User: The target is a helix-turn-helix domain-containing protein from Actinomycetes.

Target sequence: MSPRELERRAKHKLAVLRHVEEVSGNVSATCRYYSISRQCYYTWRRRFDEEGLDGLKDRSSVPHISQRRPIRRSSRTSCG

Starting nanobody, with both chains numbered sequentially: QVQLVESGGGLVQAGGSLRLSCAVSGRTISRLLFGWFRQAPGKEREFVAGIRWSDGSTYVADSAKGRFTISRDNAKNSVYLQMDSLKPEDTALYYCAAASTLFGRIRTNDDYFEYWGQGTQVTVSS

Predicted structure:
């Protein structure tokens, strides 16, 4: 992924964080609007607080466990 | 990660006092916003008081203003809720909560807070 694309994706995550802070005041509603989990939102907020925009740049994902099946309970999802 | 453990709840007569404690462990405590929330049976969880760890700035909900005081102790990594002039209406399960924040402002809605304790019961008899 190019440096330009990494920054663009990070700026999108920042826009989501700012939506809560400046517009909605509501994490659940904002996550629903942007189709992200609350877990991802909290991870992004913590990373931005610690590292600024660089903390929002995509990171390596862990591979999914068996891609075929029979995963039933919640799986951990990389937030980028 | 951050872990929060509340203590200090119990049974007290109206007009009495209690001090709740929240022992905080984990990373970057100094960057966190902390809050006390409470939930009475059949009611939604509501904000009681908040404190920003870094500078000790506080905000107390109107229902508790003048009666409750939030504070923190850097040496003990603890947040406190001093509750005076207790009323039966204060009966609830009290939760300590924590969140990272972009601008450090006090937030009062519970879905902003990502870390939660298990709660401590406060019961005020008439």
């Amino acid at each position: 992924m190019s440096p330009r694309e990494l920054e663009r994706r990070a700026k999108h995550k920042l826009a989501v964080l700012r939506h809560v802070e400046e517009v909605s005041g509501n994490v659940s509603a904002t996550c629903r609007y942007y189709s992200i989990s609350r877990q991802c939102y909290y991870t992004w907020r913590r990373r931005f607080d610690e590292e600024g925009l660089d903390g929002l740049k995509d990171r390596s994902s862990v591979p999914h466990i068996s891609q075929r099946r029979p995963i039933r309970r919640s799986s951990r999802t990389s937030c980028g | 990660q951050v872990q929060l453990v509340e203590s200090g709840g119990g049974l007290v007569q109206a007009g009495g006092s209690l001090r709740l404690s929240c022992a905080v462990s984990g990373r970057t405590i100094s960057r966190l916003l902390f809050g006390w929330f409470r939930q009475a049976p059949g009611k939604e969880r509501e904000f009681v008081a908040g404190i920003r760890w870094s500078d000790g700035s506080t905000y107390v909900a109107d229902s508790a203003k003048g009666r409750f005081t939030i504070s923190r102790d850097n040496a003990k990594n603890s947040v406190y809720l001093q509750m005076d002039s207790l009323k039966p209406e204060d009966t609830a399960l009290y939760y300590c909560a924590a969140a990272s924040t972009l601008f450090g402002r006090i937030r009062t809605n519970d879905d902003y807070f990502e870390y939660w304790g298990q709660g401590t019961q406060v019961t005020v008899s008439s």

Expert: Every structure and outcome here is computed, and none has experimental confirmation.

User: Rate glutamate in place of the binder's Tyr112 in CDR3 as positive, negative or null for affinity.

Expert: Strongly negative, by prediction. Tyr112 rests against the target's Val20, Glu21 and Arg45 and hydrogen-bonds to Glu21. The mutant has no reliable placement on the target. Losing the ring and bringing a negative charge near Glu21 could both hurt.

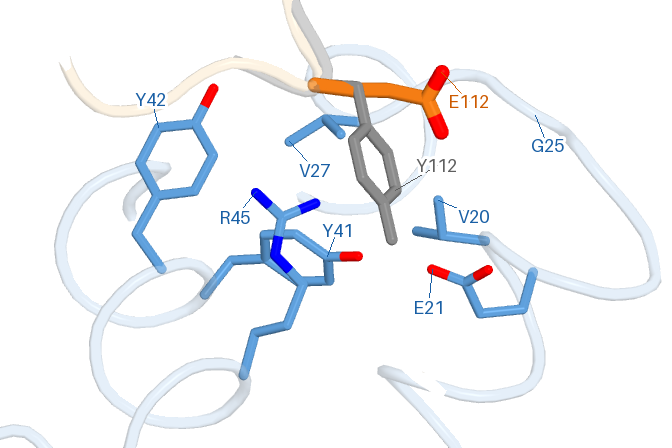
Glutamate (orange) replaces Tyr112 (gray) near the target's Val20, Glu21 and Arg45 (blue). Throughout, dashed lines are the polar contacts of just the one model drawn; some don't hold up in repeat predictions, and the text doesn't count them.

User: Suppose tyrosine goes in place of Ser100, also in CDR3. What happens to binding?

Expert: Predicted binding decreases. Tyrosine reaches the target's Arg46 and Asp49 and keeps the backbone hydrogen bond to Arg45, but loses serine's side-chain bond to it. The binder's Leu102 and Glu114 also lose Arg45, suggesting the ring disturbs its neighbors.

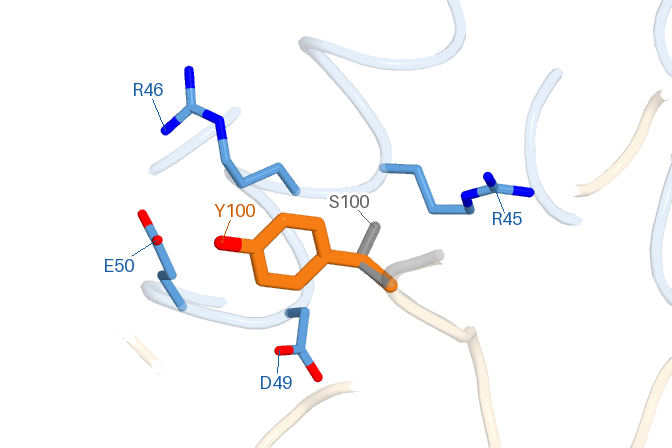
Tyrosine at 100, with the target's Arg45, Arg46 and Asp49.

User: With serine in place of Thr28 in CDR1 and arginine in place of Ser100, does the binder become less sticky?

Expert: Yes, less sticky in the prediction. Position 28 loses a faint contact with the target's Glu50, which the binder's Arg27 now pairs with. Arg100 trades serine's hydrogen bonds to the target's Arg45 for contact with Arg46 and a salt bridge to Asp49. Nearby positive charges may offset that bridge, though the two mutations' effects cannot be separated.

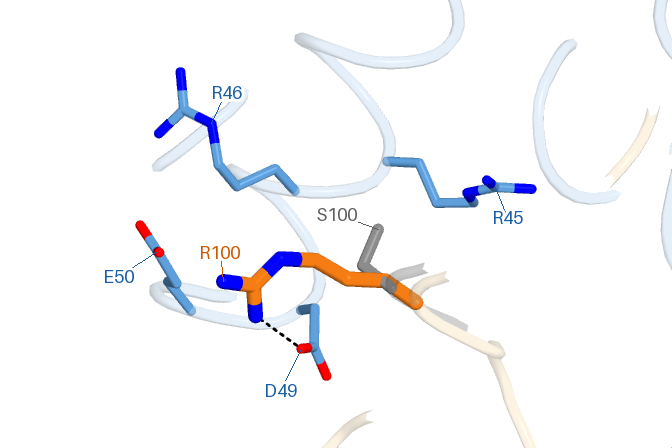
Arginine at 100, with the target's Arg45, Arg46 and Asp49.

User: What happens with isoleucine in place of Ser100 and tyrosine in place of Arg105, both in CDR3?

Expert: Predicted binding goes up, and this mutant becomes the incumbent. Ile100 exchanges serine's hydrogen bonds for packing against the target's Arg45, Arg46 and Asp49, plausibly along their carbon stems. Tyr105 leans on the target's Glu22, whereas arginine had no lasting partner. Other contacts shift too, including the loss of binder Arg107's salt bridge to Glu21. Neither mutation can take the credit alone.

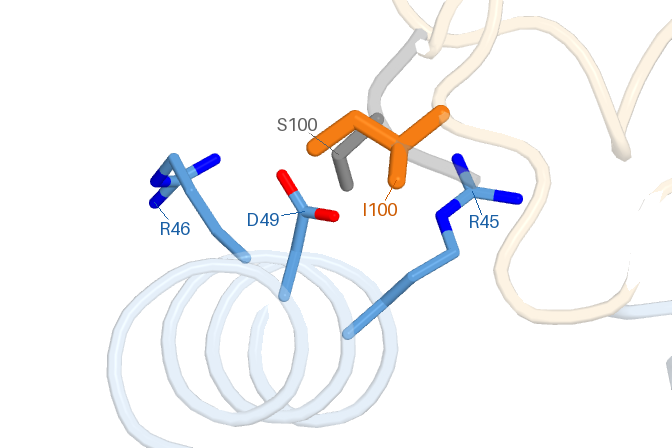
Isoleucine at 100, with the target's Arg45, Arg46 and Asp49.

User: Would leucine in place of Phe103 outcompete the incumbent?

Expert: Plausibly not; they are predicted to be evenly matched, so the incumbent stays. Phenylalanine lies against the target's Arg18 and Glu21, leucine against Glu21 and Glu22. Either hydrophobic side chain seems to serve here.

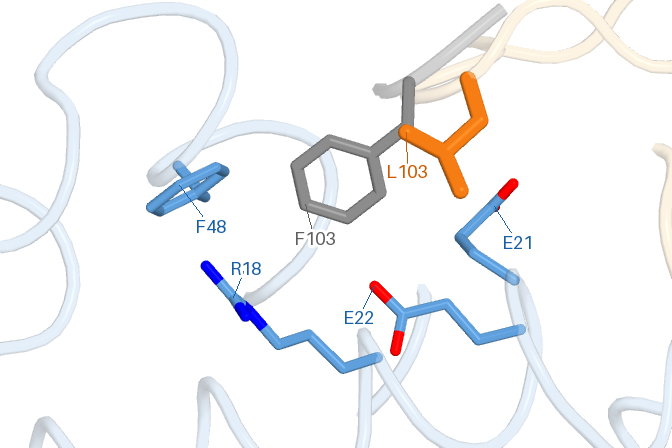
Leucine at 103, with the target's Arg18, Glu21 and Glu22.

User: Rate isoleucine in place of Arg107 together with leucine in place of Asn109.

Expert: Strongly negative for predicted affinity, with no dependable binding arrangement. Arg107 hydrogen-bonds to the backbone of the target's Glu21 and Glu22 and touches Gly25, while Asn109 only grazes Gly25 and Asn26. Isoleucine's side chain cannot donate those bonds, making it the likelier cause, though it is not tested alone.

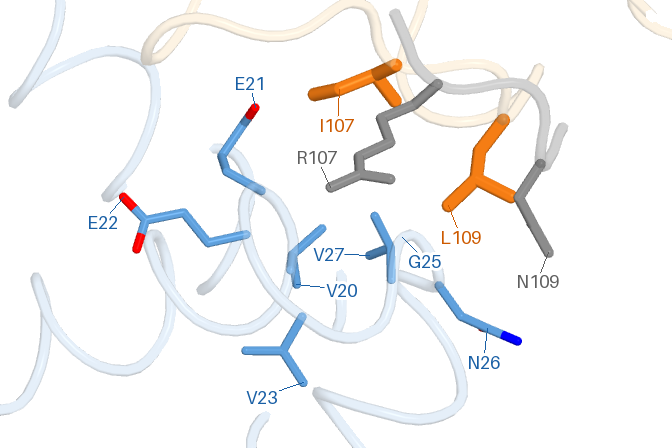
Isoleucine at 107 and leucine at 109, with the target's Glu21, Glu22, Gly25 and Asn26.

User: Say phenylalanine goes in place of Leu102 and threonine in place of Tyr115. What does binding do?

Expert: It is predicted to decrease sharply. Leu102 nestles among the target's Leu17, Glu21, Arg45, Phe48 and Asp49. Phenylalanine keeps the last three and adds a backbone hydrogen bond to Glu21, but loses Leu17. Position 115 gives up only a glancing contact with the target's Arg46. The ring may fit leucine's niche poorly, but either mutation could contribute.

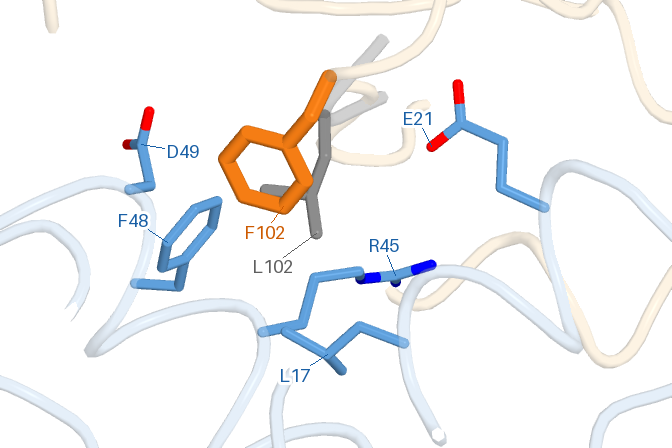
Phenylalanine at 102, with the target's Leu17, Glu21, Arg45, Phe48 and Asp49.

User: Does phenylalanine in place of Asp111 make the binder less sticky?

Expert: Yes, much less sticky, as modelled. Asp111 hydrogen-bonds to the backbone of the target's Val27 and Ser28 and to Ser28's side chain, while its own backbone bonds to Tyr42. Phenylalanine loses all of this and merely rests on Asn26. The site appears to need a small hydrogen-bond acceptor.

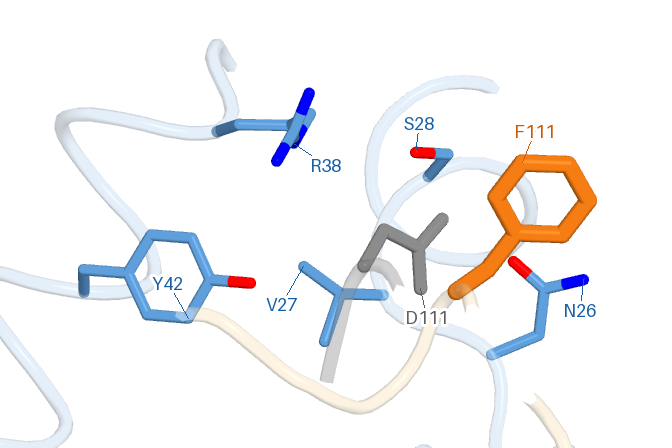
Phenylalanine at 111, with the target's Asn26, Val27, Ser28 and Tyr42.

User: What happens to binding with serine in place of Tyr112?

Expert: It is predicted to go far down, and the mutant finds no convincing position. Serine retains a hydroxyl but is too short to cover the target's Val20 and Glu21 as tyrosine does. Since it is neutral, the earlier glutamate result probably reflects the missing ring as well as any repulsion.

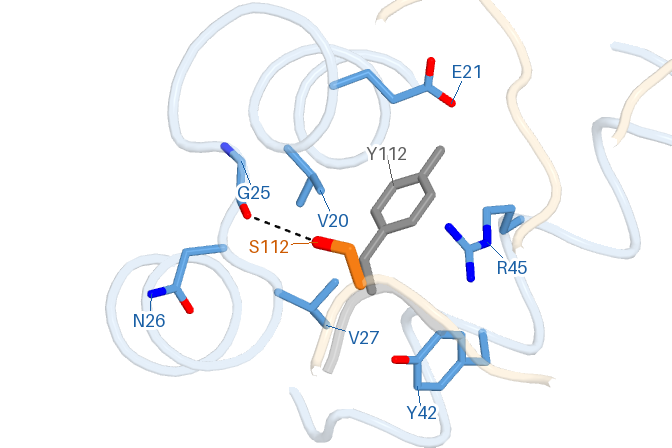
Serine at 112, with the target's Val20, Glu21 and Arg45.

User: Would tyrosine in place of Asp111 outcompete the incumbent?

Expert: No, it is expected to lose heavily, and its placement is uncertain. A hydroxyl at the far end of a bulky ring apparently cannot reproduce aspartate's close hydrogen bonds to the target's Val27 and Ser28.

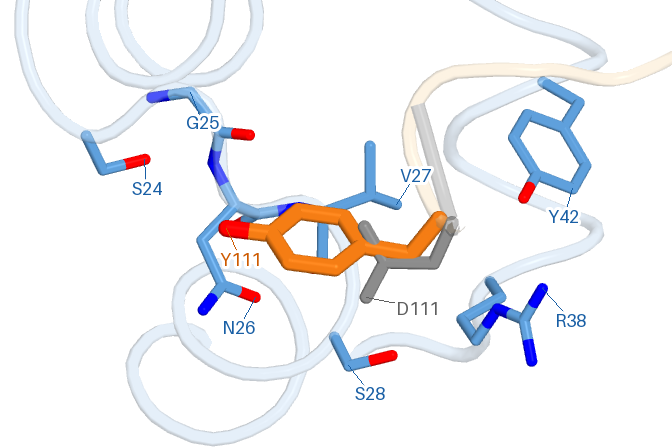
Tyrosine at 111, laid onto the earlier design's pose, with the target's Val27, Ser28 and Tyr42.

User: Rate proline in place of Ile100 for affinity.

Expert: Strongly negative, in the prediction. Proline still meets the target's Arg45 and Asp49 but loses Arg46, and a new salt bridge from the binder's Glu114 to Arg45 does not make up the difference. Proline's shorter reach and rigid backbone may both be at fault.

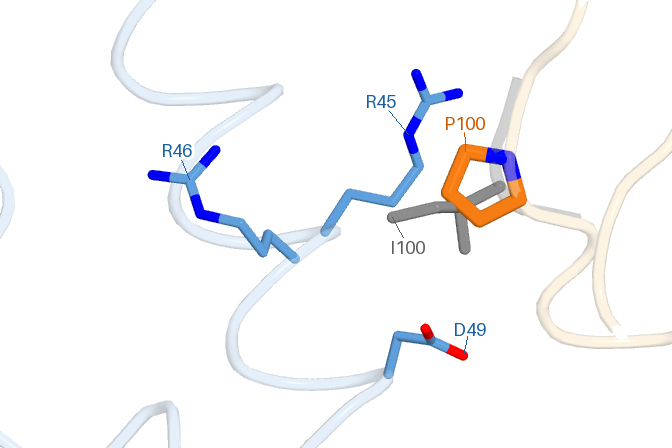
Proline at 100, with the target's Arg45, Arg46 and Asp49.

User: Suppose phenylalanine goes in place of Asp111 and tyrosine in place of Phe113. What happens to binding?

Expert: Predicted binding decreases steeply, leaving no trustworthy pose. Phe113 only brushes the target's Tyr42, whereas Asp111 holds Val27 and Ser28. Phenylalanine at 111 is already very costly alone, so Tyr113 evidently offers no rescue, and its own effect is unknown.

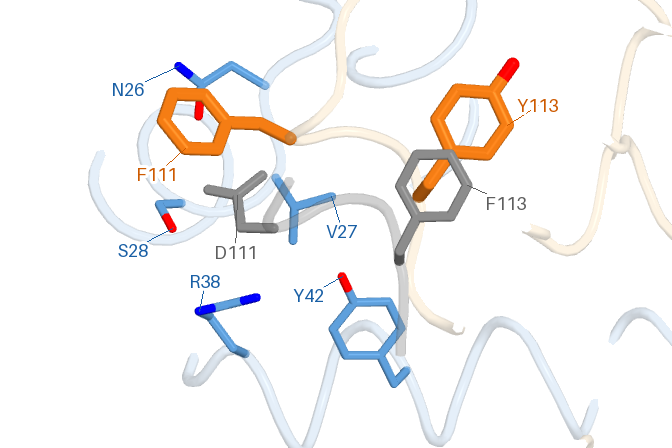
Phenylalanine at 111 and tyrosine at 113, with the target's Val27, Ser28 and Tyr42.

User: With serine in place of Arg31 in CDR1, does the binder become less sticky?

Expert: Yes, it is computed to be less sticky. Arginine lies against the target's Asp49 and forms a salt bridge with it. Serine manages a hydrogen bond to the same residue, which seems a weaker substitute for a long, oppositely charged partner.

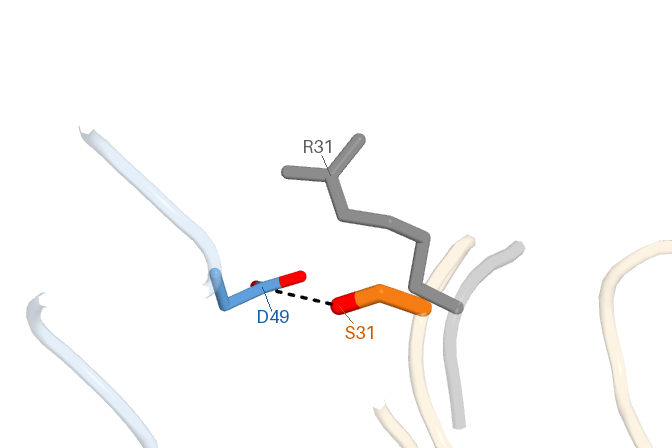
Serine at 31, with the target's Asp49.

User: What happens to binding with phenylalanine in place of Tyr105?

Expert: Predicted binding stays put, and the incumbent keeps its tyrosine. Both rings sit against the target's Glu22, so the hydroxyl appears to add little.

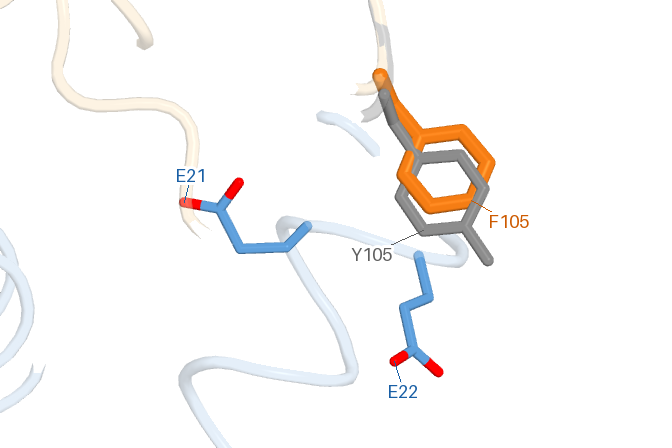
Phenylalanine at 105, with the target's Glu21 and Glu22.

User: Would phenylalanine in place of Tyr112 outcompete the incumbent?

Expert: Yes, it is predicted to, and it becomes the new incumbent. The ring still covers the target's Val20 and Glu21, and the backbone bond to Arg45 survives. Tyrosine's hydrogen bond to Glu21 disappears, but the binder's Thr101 and the backbone of Leu102 now bond to that glutamate. Removing the hydroxyl may free Glu21 for these partners, while keeping the ring that serine and glutamate lack.

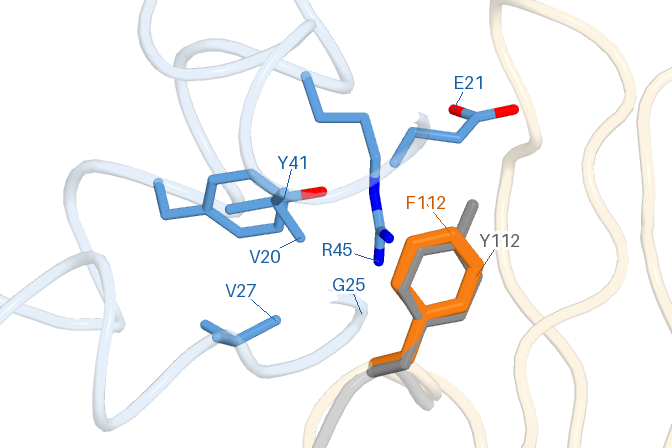
Phenylalanine at 112, with the target's Val20, Glu21 and Arg45.

User: Rate arginine in place of Ile100 for affinity.

Expert: Strongly negative, by prediction. Arginine touches the target's Arg45, Arg46 and Asp49, as isoleucine does, and adds a salt bridge to Asp49. However, its charge sits close to Arg46, which loses its salt bridge to the binder's Glu114. Repulsion plausibly outweighs the new pairing, consistent with the earlier Arg100 mutant.

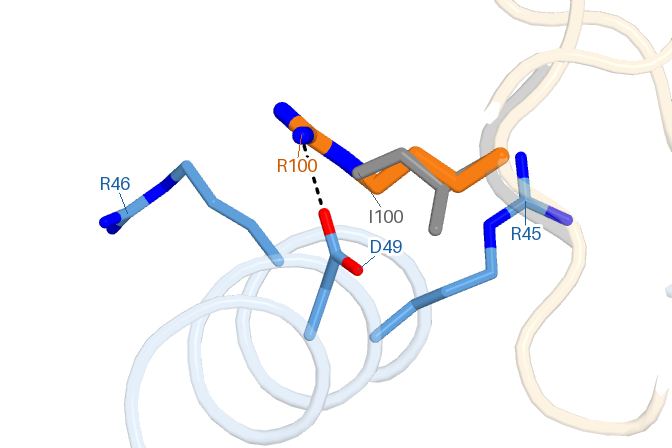
Arginine at 100, with the target's Arg45, Arg46 and Asp49.

User: Which design comes out best overall?

Expert: The one carrying Ile100, Tyr105 and Phe112. It has a confidently modelled interface and is predicted to bind far better than the starting nanobody.

Final sequence: QVQLVESGGGLVQAGGSLRLSCAVSGRTISRLLFGWFRQAPGKEREFVAGIRWSDGSTYVADSAKGRFTISRDNAKNSVYLQMDSLKPEDTALYYCAAAITLFGYIRTNDDFFEYWGQGTQVTVSS

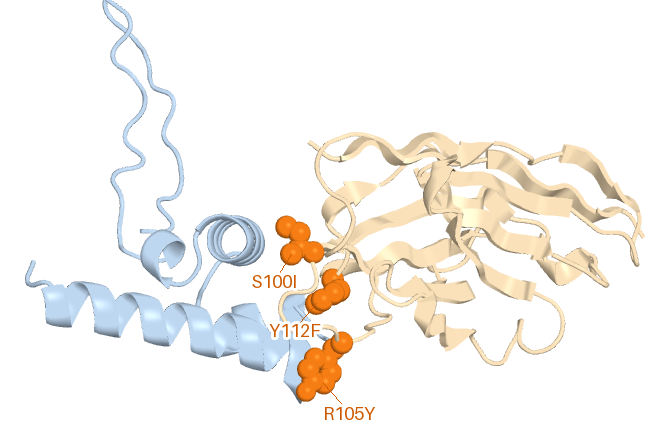
The final complex, with the target pale blue, the binder pale orange and the side chains that differ from the start as orange spheres.

User: What does this target want from a binder?

Expert: The predictions favor a CDR3 that lays hydrophobic side chains across the target's helices, even over charged residues. That means isoleucine at 100 against Arg45, Arg46 and Asp49, leucine at 102 beside Leu17 and Phe48, and a ring at 112 over Val20 and Glu21, preferably phenylalanine. There is more latitude at 103, which takes phenylalanine or leucine, and at 105, which takes tyrosine or phenylalanine.

They also favor well-placed polar partners. Keep the binder's Asp111 for the target's Val27 and Ser28, Arg31 for Asp49, and probably Arg107 for the backbone of Glu21 and Glu22. In the final model, the binder's Thr101 and the backbone from 102 to 105 hydrogen-bond to Glu21, while Glu114 pairs with Arg46.

The modelled results argue against aromatic rings at 111, serine or glutamate at 112, and arginine, proline or tyrosine at 100. Phenylalanine at 102 and hydrophobic replacements at 107 and 109 are also suspect, though each appears only in a double mutant.